Antibody recognition of an archaeal SUI1 homolog

The site on this archaeal homolog of protein translation factor SUI1 poses a mixed chemical problem. Aliphatic side chains lie among acids, bases and exposed loop backbone, so an antibody must cover greasy surface while compensating the polar groups it takes out of water. Every structure and binding effect described here is computed, and none is measured.

Target sequence: MPEICPKCGLPKEICACDILDKEEVRKIKVYATKKRFRKLVTIIEGLDGERLEQTAKELKQKLACGGTVKDGVIILQGNHTQKMKAMLKAQNYPEESITVIYGLN

Starting antibody Fv: VH: EVQLVQSGAEVKKPGSSVKVSCKASGGGLSFFLVSWVRQAPGQGLEWMGGILPFWDMANYAQKFQGRVTITADESTSTAYMELSSLRSEDTAVYYCARRGVGITRPGKDSWGQGTLVTVSS VL: NFMLTQPHSVSESPGKTVTISCTRSSGKIENYKVYWYQQRPGSAPTTVIYRNNKRPSGVPDRFSGSIDSSSNSASLTISGLKTEDEADYYCQSWDYSLQQFVFGGGTKLTVL

Computed backbone of the complex, before any changes:
Amino acid sequence: MPEICPKCGLPKEICACDILDKEEVRKIKVYATKKRFRKLVTIIEGLDGERLEQTAKELKQKLACGGTVKDGVIILQGNHTQKMKAMLKAQNYPEESITVIYGLN
Amino acid sequence: EVQLVQSGAEVKKPGSSVKVSCKASGGGLSFFLVSWVRQAPGQGLEWMGGILPFWDMANYAQKFQGRVTITADESTSTAYMELSSLRSEDTAVYYCARRGVGITRPGKDSWGQGTLVTVSS
Amino acid sequence: NFMLTQPHSVSESPGKTVTISCTRSSGKIENYKVYWYQQRPGSAPTTVIYRNNKRPSGVPDRFSGSIDSSSNSASLTISGLKTEDEADYYCQSWDYSLQQFVFGGGTKLTVL
Repeated sequence: MPEICPKCGLPKEICACDILDKEEVRKIKVYATKKRFRKLVTIIEGLDGERLEQTAKELKQKLACGGTVKDGVIILQGNHTQKMKAMLKAQNYPEESITVIYGLN
Repeated sequence: EVQLVQSGAEVKKPGSSVKVSCKASGGGLSFFLVSWVRQAPGQGLEWMGGILPFWDMANYAQKFQGRVTITADESTSTAYMELSSLRSEDTAVYYCARRGVGITRPGKDSWGQGTLVTVSS
Repeated sequence: NFMLTQPHSVSESPGKTVTISCTRSSGKIENYKVYWYQQRPGSAPTTVIYRNNKRPSGVPDRFSGSIDSSSNSASLTISGLKTEDEADYYCQSWDYSLQQFVFGGGTKLTVL
């Protein structure tokens, strides 16, 4: 059972309270999680819809992994969090807008 | 704009079950908390439970534990609520609602139109 | 048991300001996120405030939400009241010890 955020009732890895409660502009969150059937994925959320599909395509190609876009979120097979800040910078996303949550339960 | 469209009204006998559907059009359900909320005639809103479809993670209000099952099908963008062992006091309008989770969808809340379930002998 | 207590009814004249309270029976209000819903007669609810004080797109800025730690309550404030604001209003919050969401009992707003 994942740990539940006491403030909003969502699992802490999904919860955005820490980011949404801050006045700072942090527009991109990256984390790894296990979806149903314990499949390991990397989630990238907060991307601009105009660049979303192109960013997903380039990440899948450069990481040689499967993935999809759903509900405005990029989903990549595997844990790619260690490389993701550098890769998003290479896609011309500002480093200060990127928050990567390292680790996996 | 996303619309949540629910299945039609139902009349049920005590002891039976009902399954209500909630389909999102113009968007998905995967990265949302999908809740089921009921309202008995002349009464307030009562949270029954919810599901995080991408994670397949459901949570139920203690009052309904053991009688309610909430599921979702990401491929059809449809959530379901099944309530068993129906009693006359289960007569209510049943709503689905979705609430965005994460940083991409704050404030992207939608409510279904409601489904009247009448339980009578 | 955990409860969110709202006044049963409030009334006020068009153009004025009304405040609807939502008092938490246990746990500190500032440790939870509060949501507010409007339900006009015969209609499904709609969200008017999320995460204490945020407005969804399309909700007029005359709707505002706040938290008061000293009274352990949340408030929905509606300024510049219009007749269309006549509705039932519900607060909602998570409760960690119950591990569920809970609605307040609802408040009927009458615009006289």

Antibody residues carry the label VH or VL and are numbered sequentially along each chain; unlabelled residues belong to the target. Each round is compared with the reference, the best design so far, which is initially the starting Fv.

Round 1 makes the change VH p.Pro106Leu in CDR-H3, and the rank is essentially unchanged. Leucine lies against the helix residue Leu20, as proline does. New contacts elsewhere, with Leu10 and the Arg36 backbone, bring no clear advantage, and proline stays.

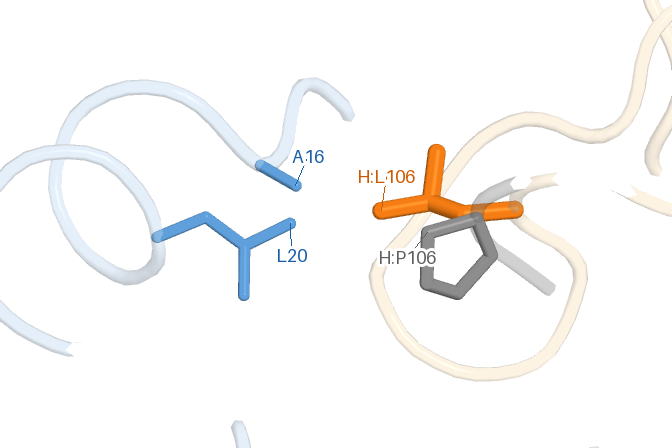
VH p.Pro106Leu near Ala16 and Leu20, with the old side chain gray, the new one orange and target residues blue. Dashes in these pictures mark polar contacts in a single prediction; the text goes by what most predictions agree on, which may be fewer bonds.

In round 2, VH p.Ile103His is predicted to impair binding. This CDR-H3 isoleucine nestles among Ile19, Leu20 and the stretch from Lys27 to Lys29, while its backbone hydrogen-bonds to Glu45. The variant cannot be placed reliably, so a poor fit for the polar ring is only an inference.

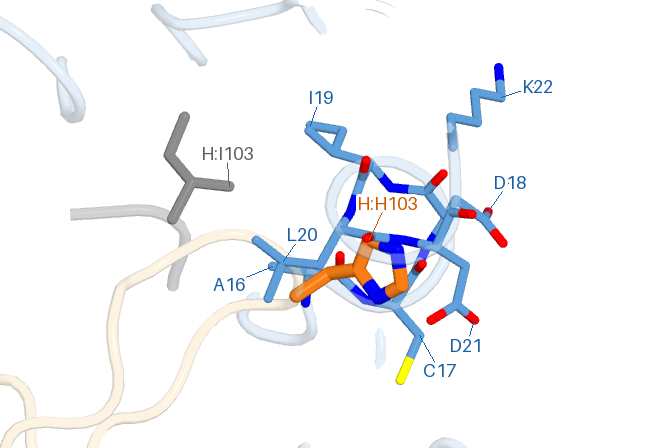
VH p.Ile103His laid onto the reference pose, with target residues Ala16 through Lys22.

Round 3, VL p.Asn31Gly in CDR-L1, ranks level with the reference. Both residues only graze Pro6 and Lys7, suggesting that the amide contributes little.

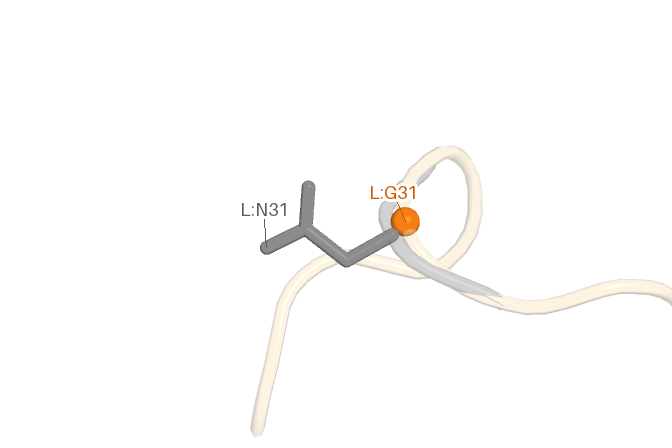
VL p.Asn31Gly, with no target residue close enough to be drawn.

Round 4 combines VH p.Phe31Tyr with VL p.Tyr32Leu and gives a large predicted loss. The CDR-H1 phenylalanine covers Ile43, Val73 and Ile75 on the target's strands, whereas the VL tyrosine only skims Pro6 and Lys7. Burying a hydroxyl on that nonpolar patch could be costly, but no dependable structure emerges and neither change is isolated.

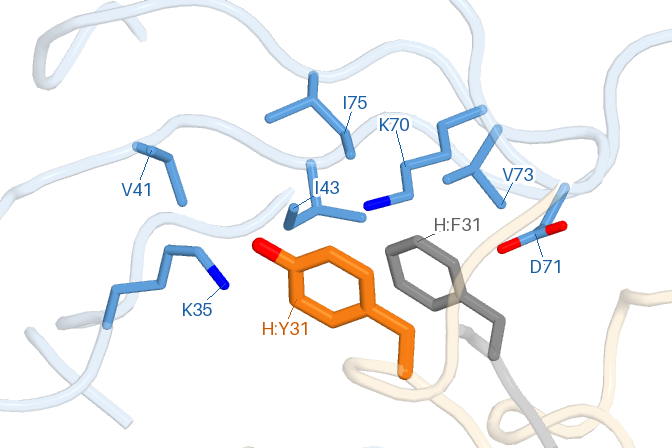
VH p.Phe31Tyr beside Ile43, Asp71, Val73 and Ile75.

VL p.Lys33Phe, in round 5, leaves predicted binding about the same. The salt bridge to Asp21 disappears, while the ring adds contact with Cys8 and the backbone hydrogen bond to Lys7 survives. Added packing may offset the lost charge pair.

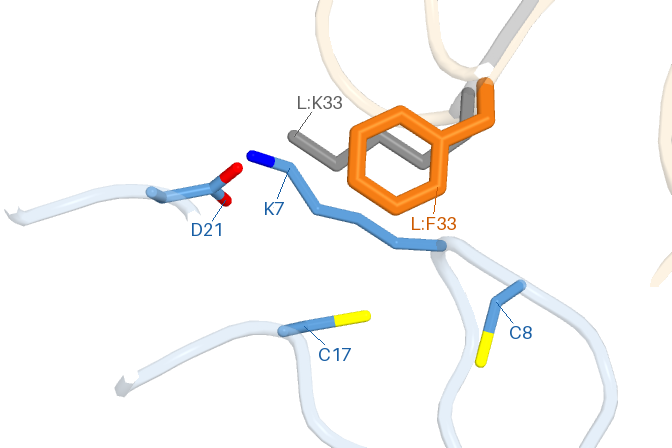
VL p.Lys33Phe with Lys7, Cys8, Cys17 and Asp21.

Round 6 tries VH p.Ile103Val, which ranks alongside the reference. Valine gives up Lys27, Ile28 and Gly46 but still reaches Ile19, Leu20 and Lys29 and keeps the backbone bond to Glu45. A smaller branched aliphatic group apparently suffices.

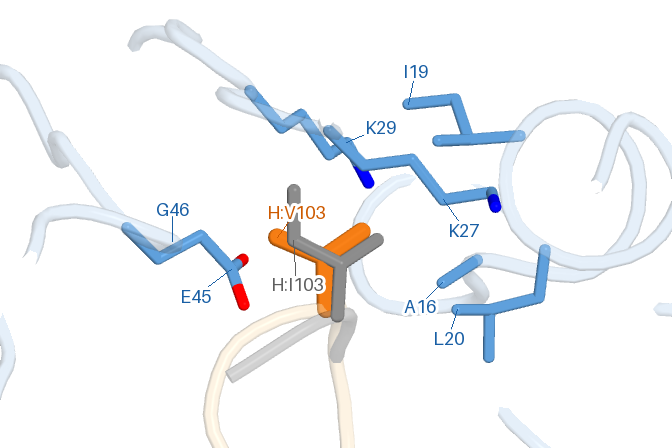
VH p.Ile103Val among Ile19, Leu20, Lys29 and Glu45.

In round 7, VH p.Ser30Gly and VH p.Met57Phe together produce no clear predicted shift. Glycine preserves the backbone bond to Asp71, and the CDR-H2 phenylalanine extends methionine's contact with Pro2 to Met1 and Ile4. VH Phe31 loses its hold on Asp71, however, so the effects may cancel.

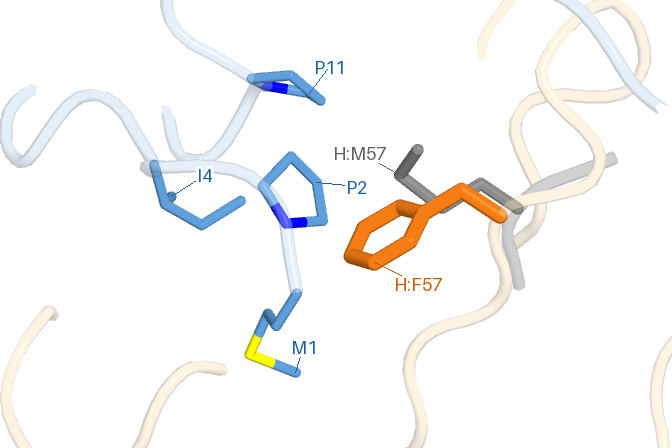
VH p.Met57Phe near Met1, Pro2, Ile4 and Pro11.

Round 8, VH p.Leu52Ile in CDR-H2, is neutral in rank. Leucine rests on Leu10 and Pro11, which its isomer scarcely reaches. VH Asp56 loses its salt bridge to Arg36, but VH Trp55 gains contacts with Glu13, Tyr31 and Thr33, perhaps in compensation.

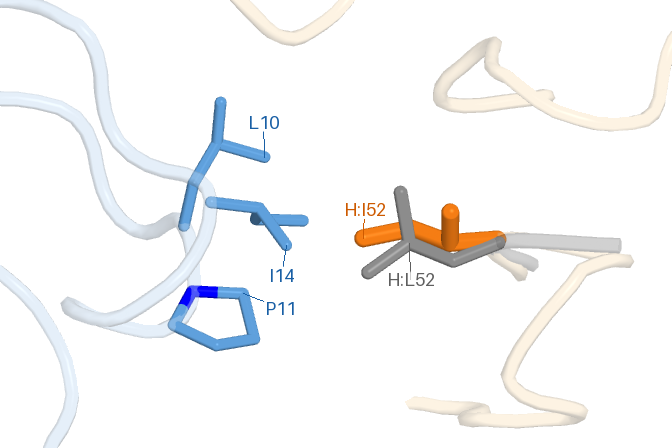
VH p.Leu52Ile with Leu10, Pro11 and Ile14.

With VH p.Gly102Asp in round 9, predicted binding holds steady. A CDR-H3 glycine that hardly meets the target gives way to a carboxylate near Glu45. Like charges should repel, and the contacts do not clearly explain the tolerance.

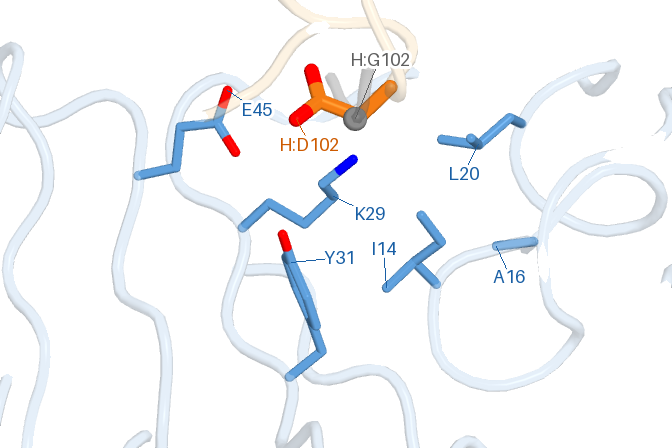
VH p.Gly102Asp near Ile14, Lys29, Tyr31 and Glu45.

Round 10 pairs VH p.Thr104Asn with VH p.Arg105Gln and is predicted to improve binding. Threonine hydrogen-bonds to the Gly46 backbone; asparagine bridges the backbones of Gly46 and Gly72 and leans against Glu45. Glutamine surrenders arginine's salt bridge to Glu45 and its hydrogen bond to the Asp71 backbone. The asparagine amide, both donor and acceptor, may suit these exposed loops, but the credit belongs to the pair. Both changes enter the reference.

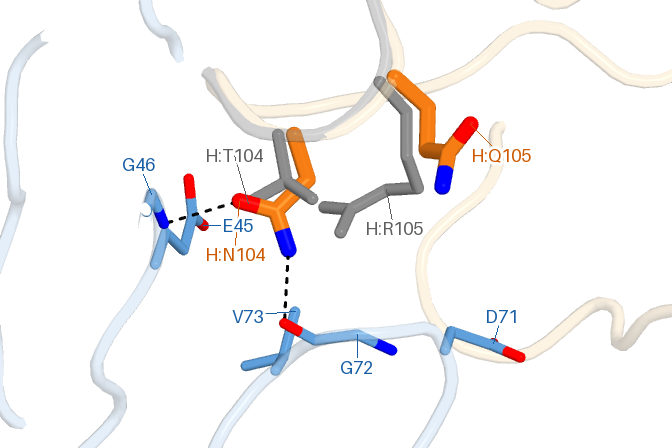
VH p.Thr104Asn and VH p.Arg105Gln with Glu45, Gly46, Asp71 and Gly72.

In round 11, VH p.Gly28Tyr ranks lower. The CDR-H1 ring lies against Lys70 and Asp71, where glycine makes little contact, but VH Ser30 and VH Phe31 lose their backbone bonds to Asp71. The added bulk plausibly unseats the loop.

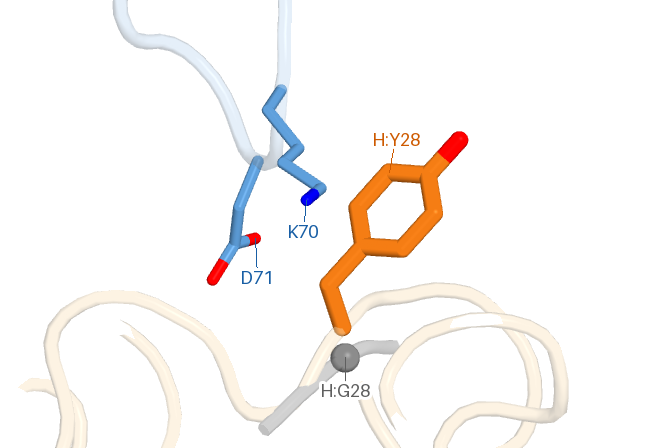
VH p.Gly28Tyr beside Lys70 and Asp71.

Round 12 introduces VH p.Phe31Asn and VH p.Ile103Trp, and the design ranks far lower. One change removes the ring covering Ile43, Val73 and Ile75; the other puts a bulky indole where isoleucine fits by Ile19 and Lys29. Lost packing and crowding are both plausible, but the variant has no trustworthy modelled placement and the blame cannot be divided.

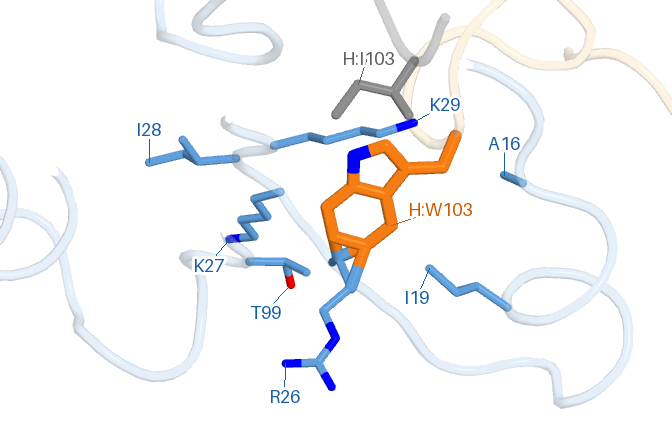
VH p.Ile103Trp with Ile19, Lys27, Ile28 and Lys29.

VH p.Met57Thr and VL p.Trp94Phe, in round 13, bring neither predicted gain nor loss. Threonine lets go of Pro2, while the smaller CDR-L3 ring keeps Ile4 and Gly9 and trades Cys8 for Pro6. Other VL residues close in on Ile4 and Pro6, suggesting an adaptable part of the interface.

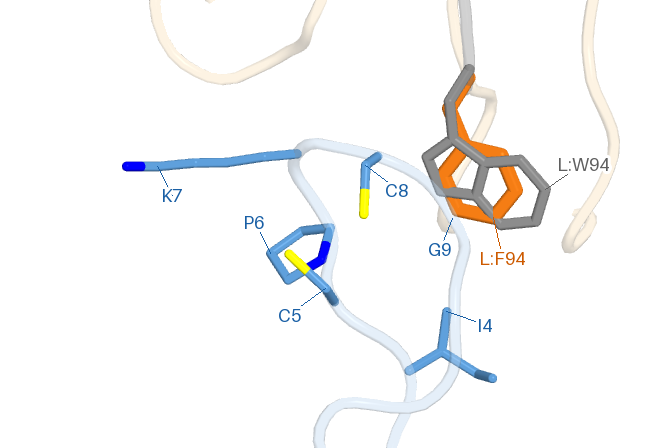
VL p.Trp94Phe along the target loop from Ile4 to Gly9.

Round 14, VH p.Ile103Lys, yields a predicted loss. Lysine keeps the backbone bond to Glu45 and finds another hydrogen bond at the Arg26 backbone, but abandons Ile19, Lys27, Ile28 and Gly46. VH Asn104 also loses its bond to Gly46. The new polar contact seems a poor exchange for aliphatic packing.

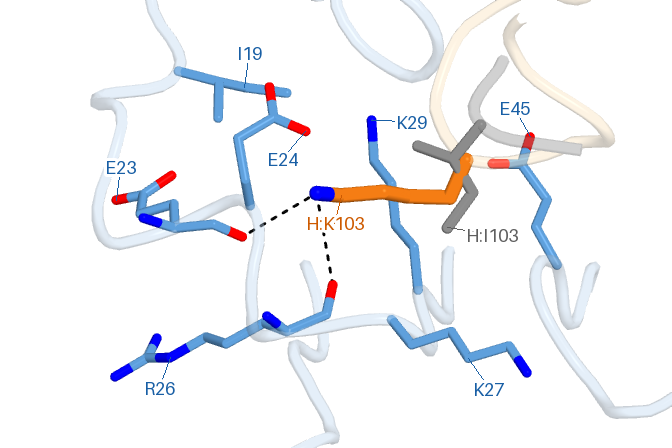
VH p.Ile103Lys among Ile19, Arg26, Lys29 and Glu45.

In round 15, VL p.Arg51His in CDR-L2 is predicted to impair binding. Histidine still meets Cys17 and Leu20, but a hydrogen bond replaces the salt bridge to Asp21. The shorter, mostly neutral side chain probably complements this acid less well.

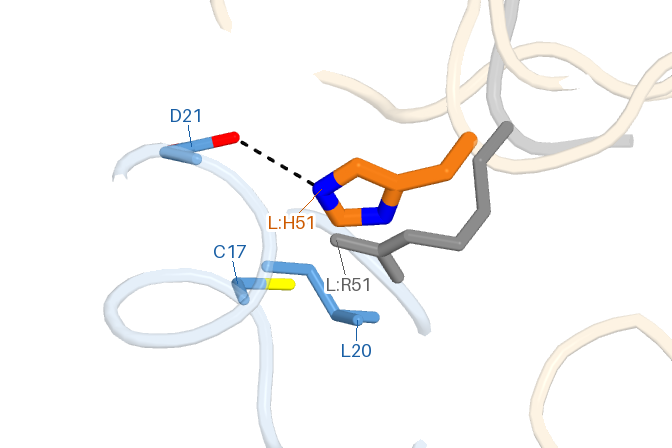
VL p.Arg51His facing Cys17, Leu20 and Asp21.

Round 16 tests VH p.Gly102Thr, which ranks higher. Threonine settles against Glu45, which glycine only brushes, and VH Asn104 shifts its packing from Glu45 to Gly46. A small neutral side chain may fill spare room without the charge that aspartate brings, and may also stiffen the loop. The change is carried forward.

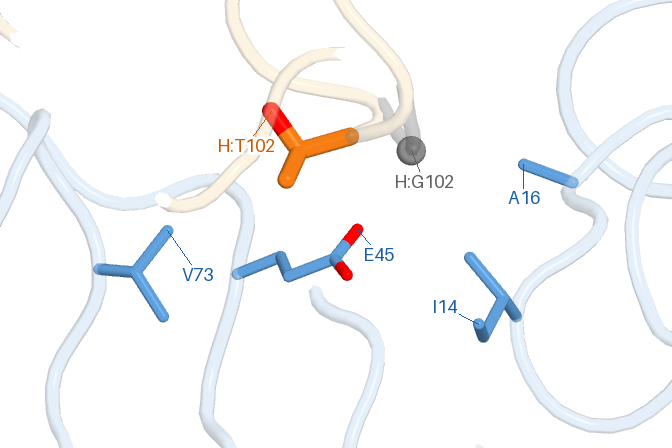
VH p.Gly102Thr near Ile14, Ala16, Glu45 and Val73.

Round 17 joins VH p.Ser30Thr to VL p.Lys33Tyr, with no appreciable change in rank. Threonine reproduces serine's contacts with Lys70 and Asp71. Tyrosine keeps the backbone bond to Lys7, adds Cys17 and offers Asp21 a hydrogen bond in place of a salt bridge. As in round 5, this lysine's charge appears dispensable.

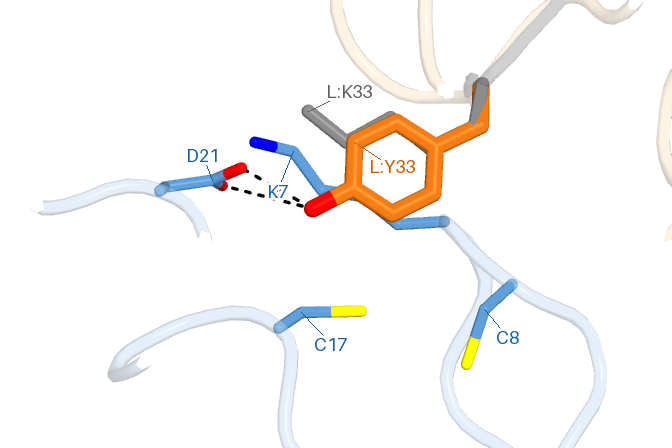
VL p.Lys33Tyr with Lys7, Cys8, Cys17 and Asp21.

Round 18 applies VH p.Pro106Leu to the current reference, giving a predicted gain. Either residue contacts Leu20. Elsewhere, VH Asn104 draws against Gly72 and VH Ser30 hydrogen-bonds to Lys70, while CDR-H1 loses backbone bonds to Asp71. The local contact does not explain the contrast with round 1; removing proline's constraint may help only in the altered CDR-H3. Leucine is retained.

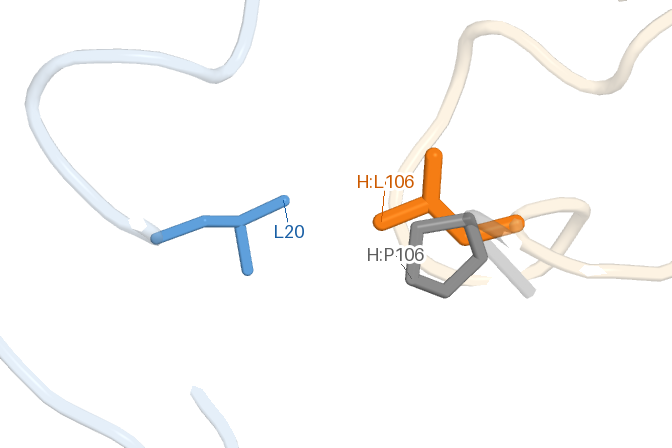
VH p.Pro106Leu beside Leu20.

The best design of the series carries VH p.Gly102Thr, p.Thr104Asn, p.Arg105Gln and p.Pro106Leu, all in CDR-H3. It ranks far higher than the start, and its interface is predicted with confidence.

Final sequence: VH: EVQLVQSGAEVKKPGSSVKVSCKASGGGLSFFLVSWVRQAPGQGLEWMGGILPFWDMANYAQKFQGRVTITADESTSTAYMELSSLRSEDTAVYYCARRGVTINQLGKDSWGQGTLVTVSS VL: NFMLTQPHSVSESPGKTVTISCTRSSGKIENYKVYWYQQRPGSAPTTVIYRNNKRPSGVPDRFSGSIDSSSNSASLTISGLKTEDEADYYCQSWDYSLQQFVFGGGTKLTVL

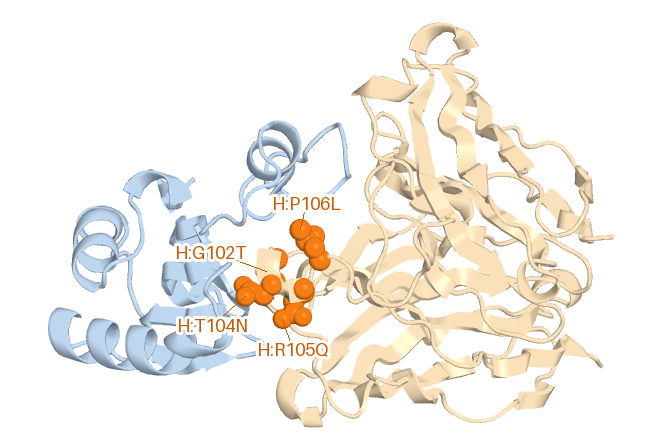
The whole final complex, with the target pale blue, the antibody pale orange and side chains that differ from the start as orange spheres.

Against this target, the predictions favor nonpolar anchors bordered by well-placed polar groups. Phenylalanines at VH 31 and VH 54 cover the aliphatic face of the strands, and VH 103 is best kept branched and aliphatic, as isoleucine or valine. Around it they favor neutral residues: VH Thr102 against Glu45, the VH Asn104 and VH Gln105 pair bonding to loop backbone and, in that setting, VH Leu106 on Leu20. Arginine is preferred at VL 51, opposite Asp21, whereas VL 33 accepts aromatic side chains that preserve its backbone bond to Lys7. VH 30, VH 57 and VL 94 also appear tolerant in the combinations tried.

The predictions disfavor histidine or lysine at VH 103, tyrosine at VH 28 and histidine at VL 51. Replacing VH Phe31 or putting tryptophan at VH 103 also warrants caution, although those large predicted losses come only from paired changes.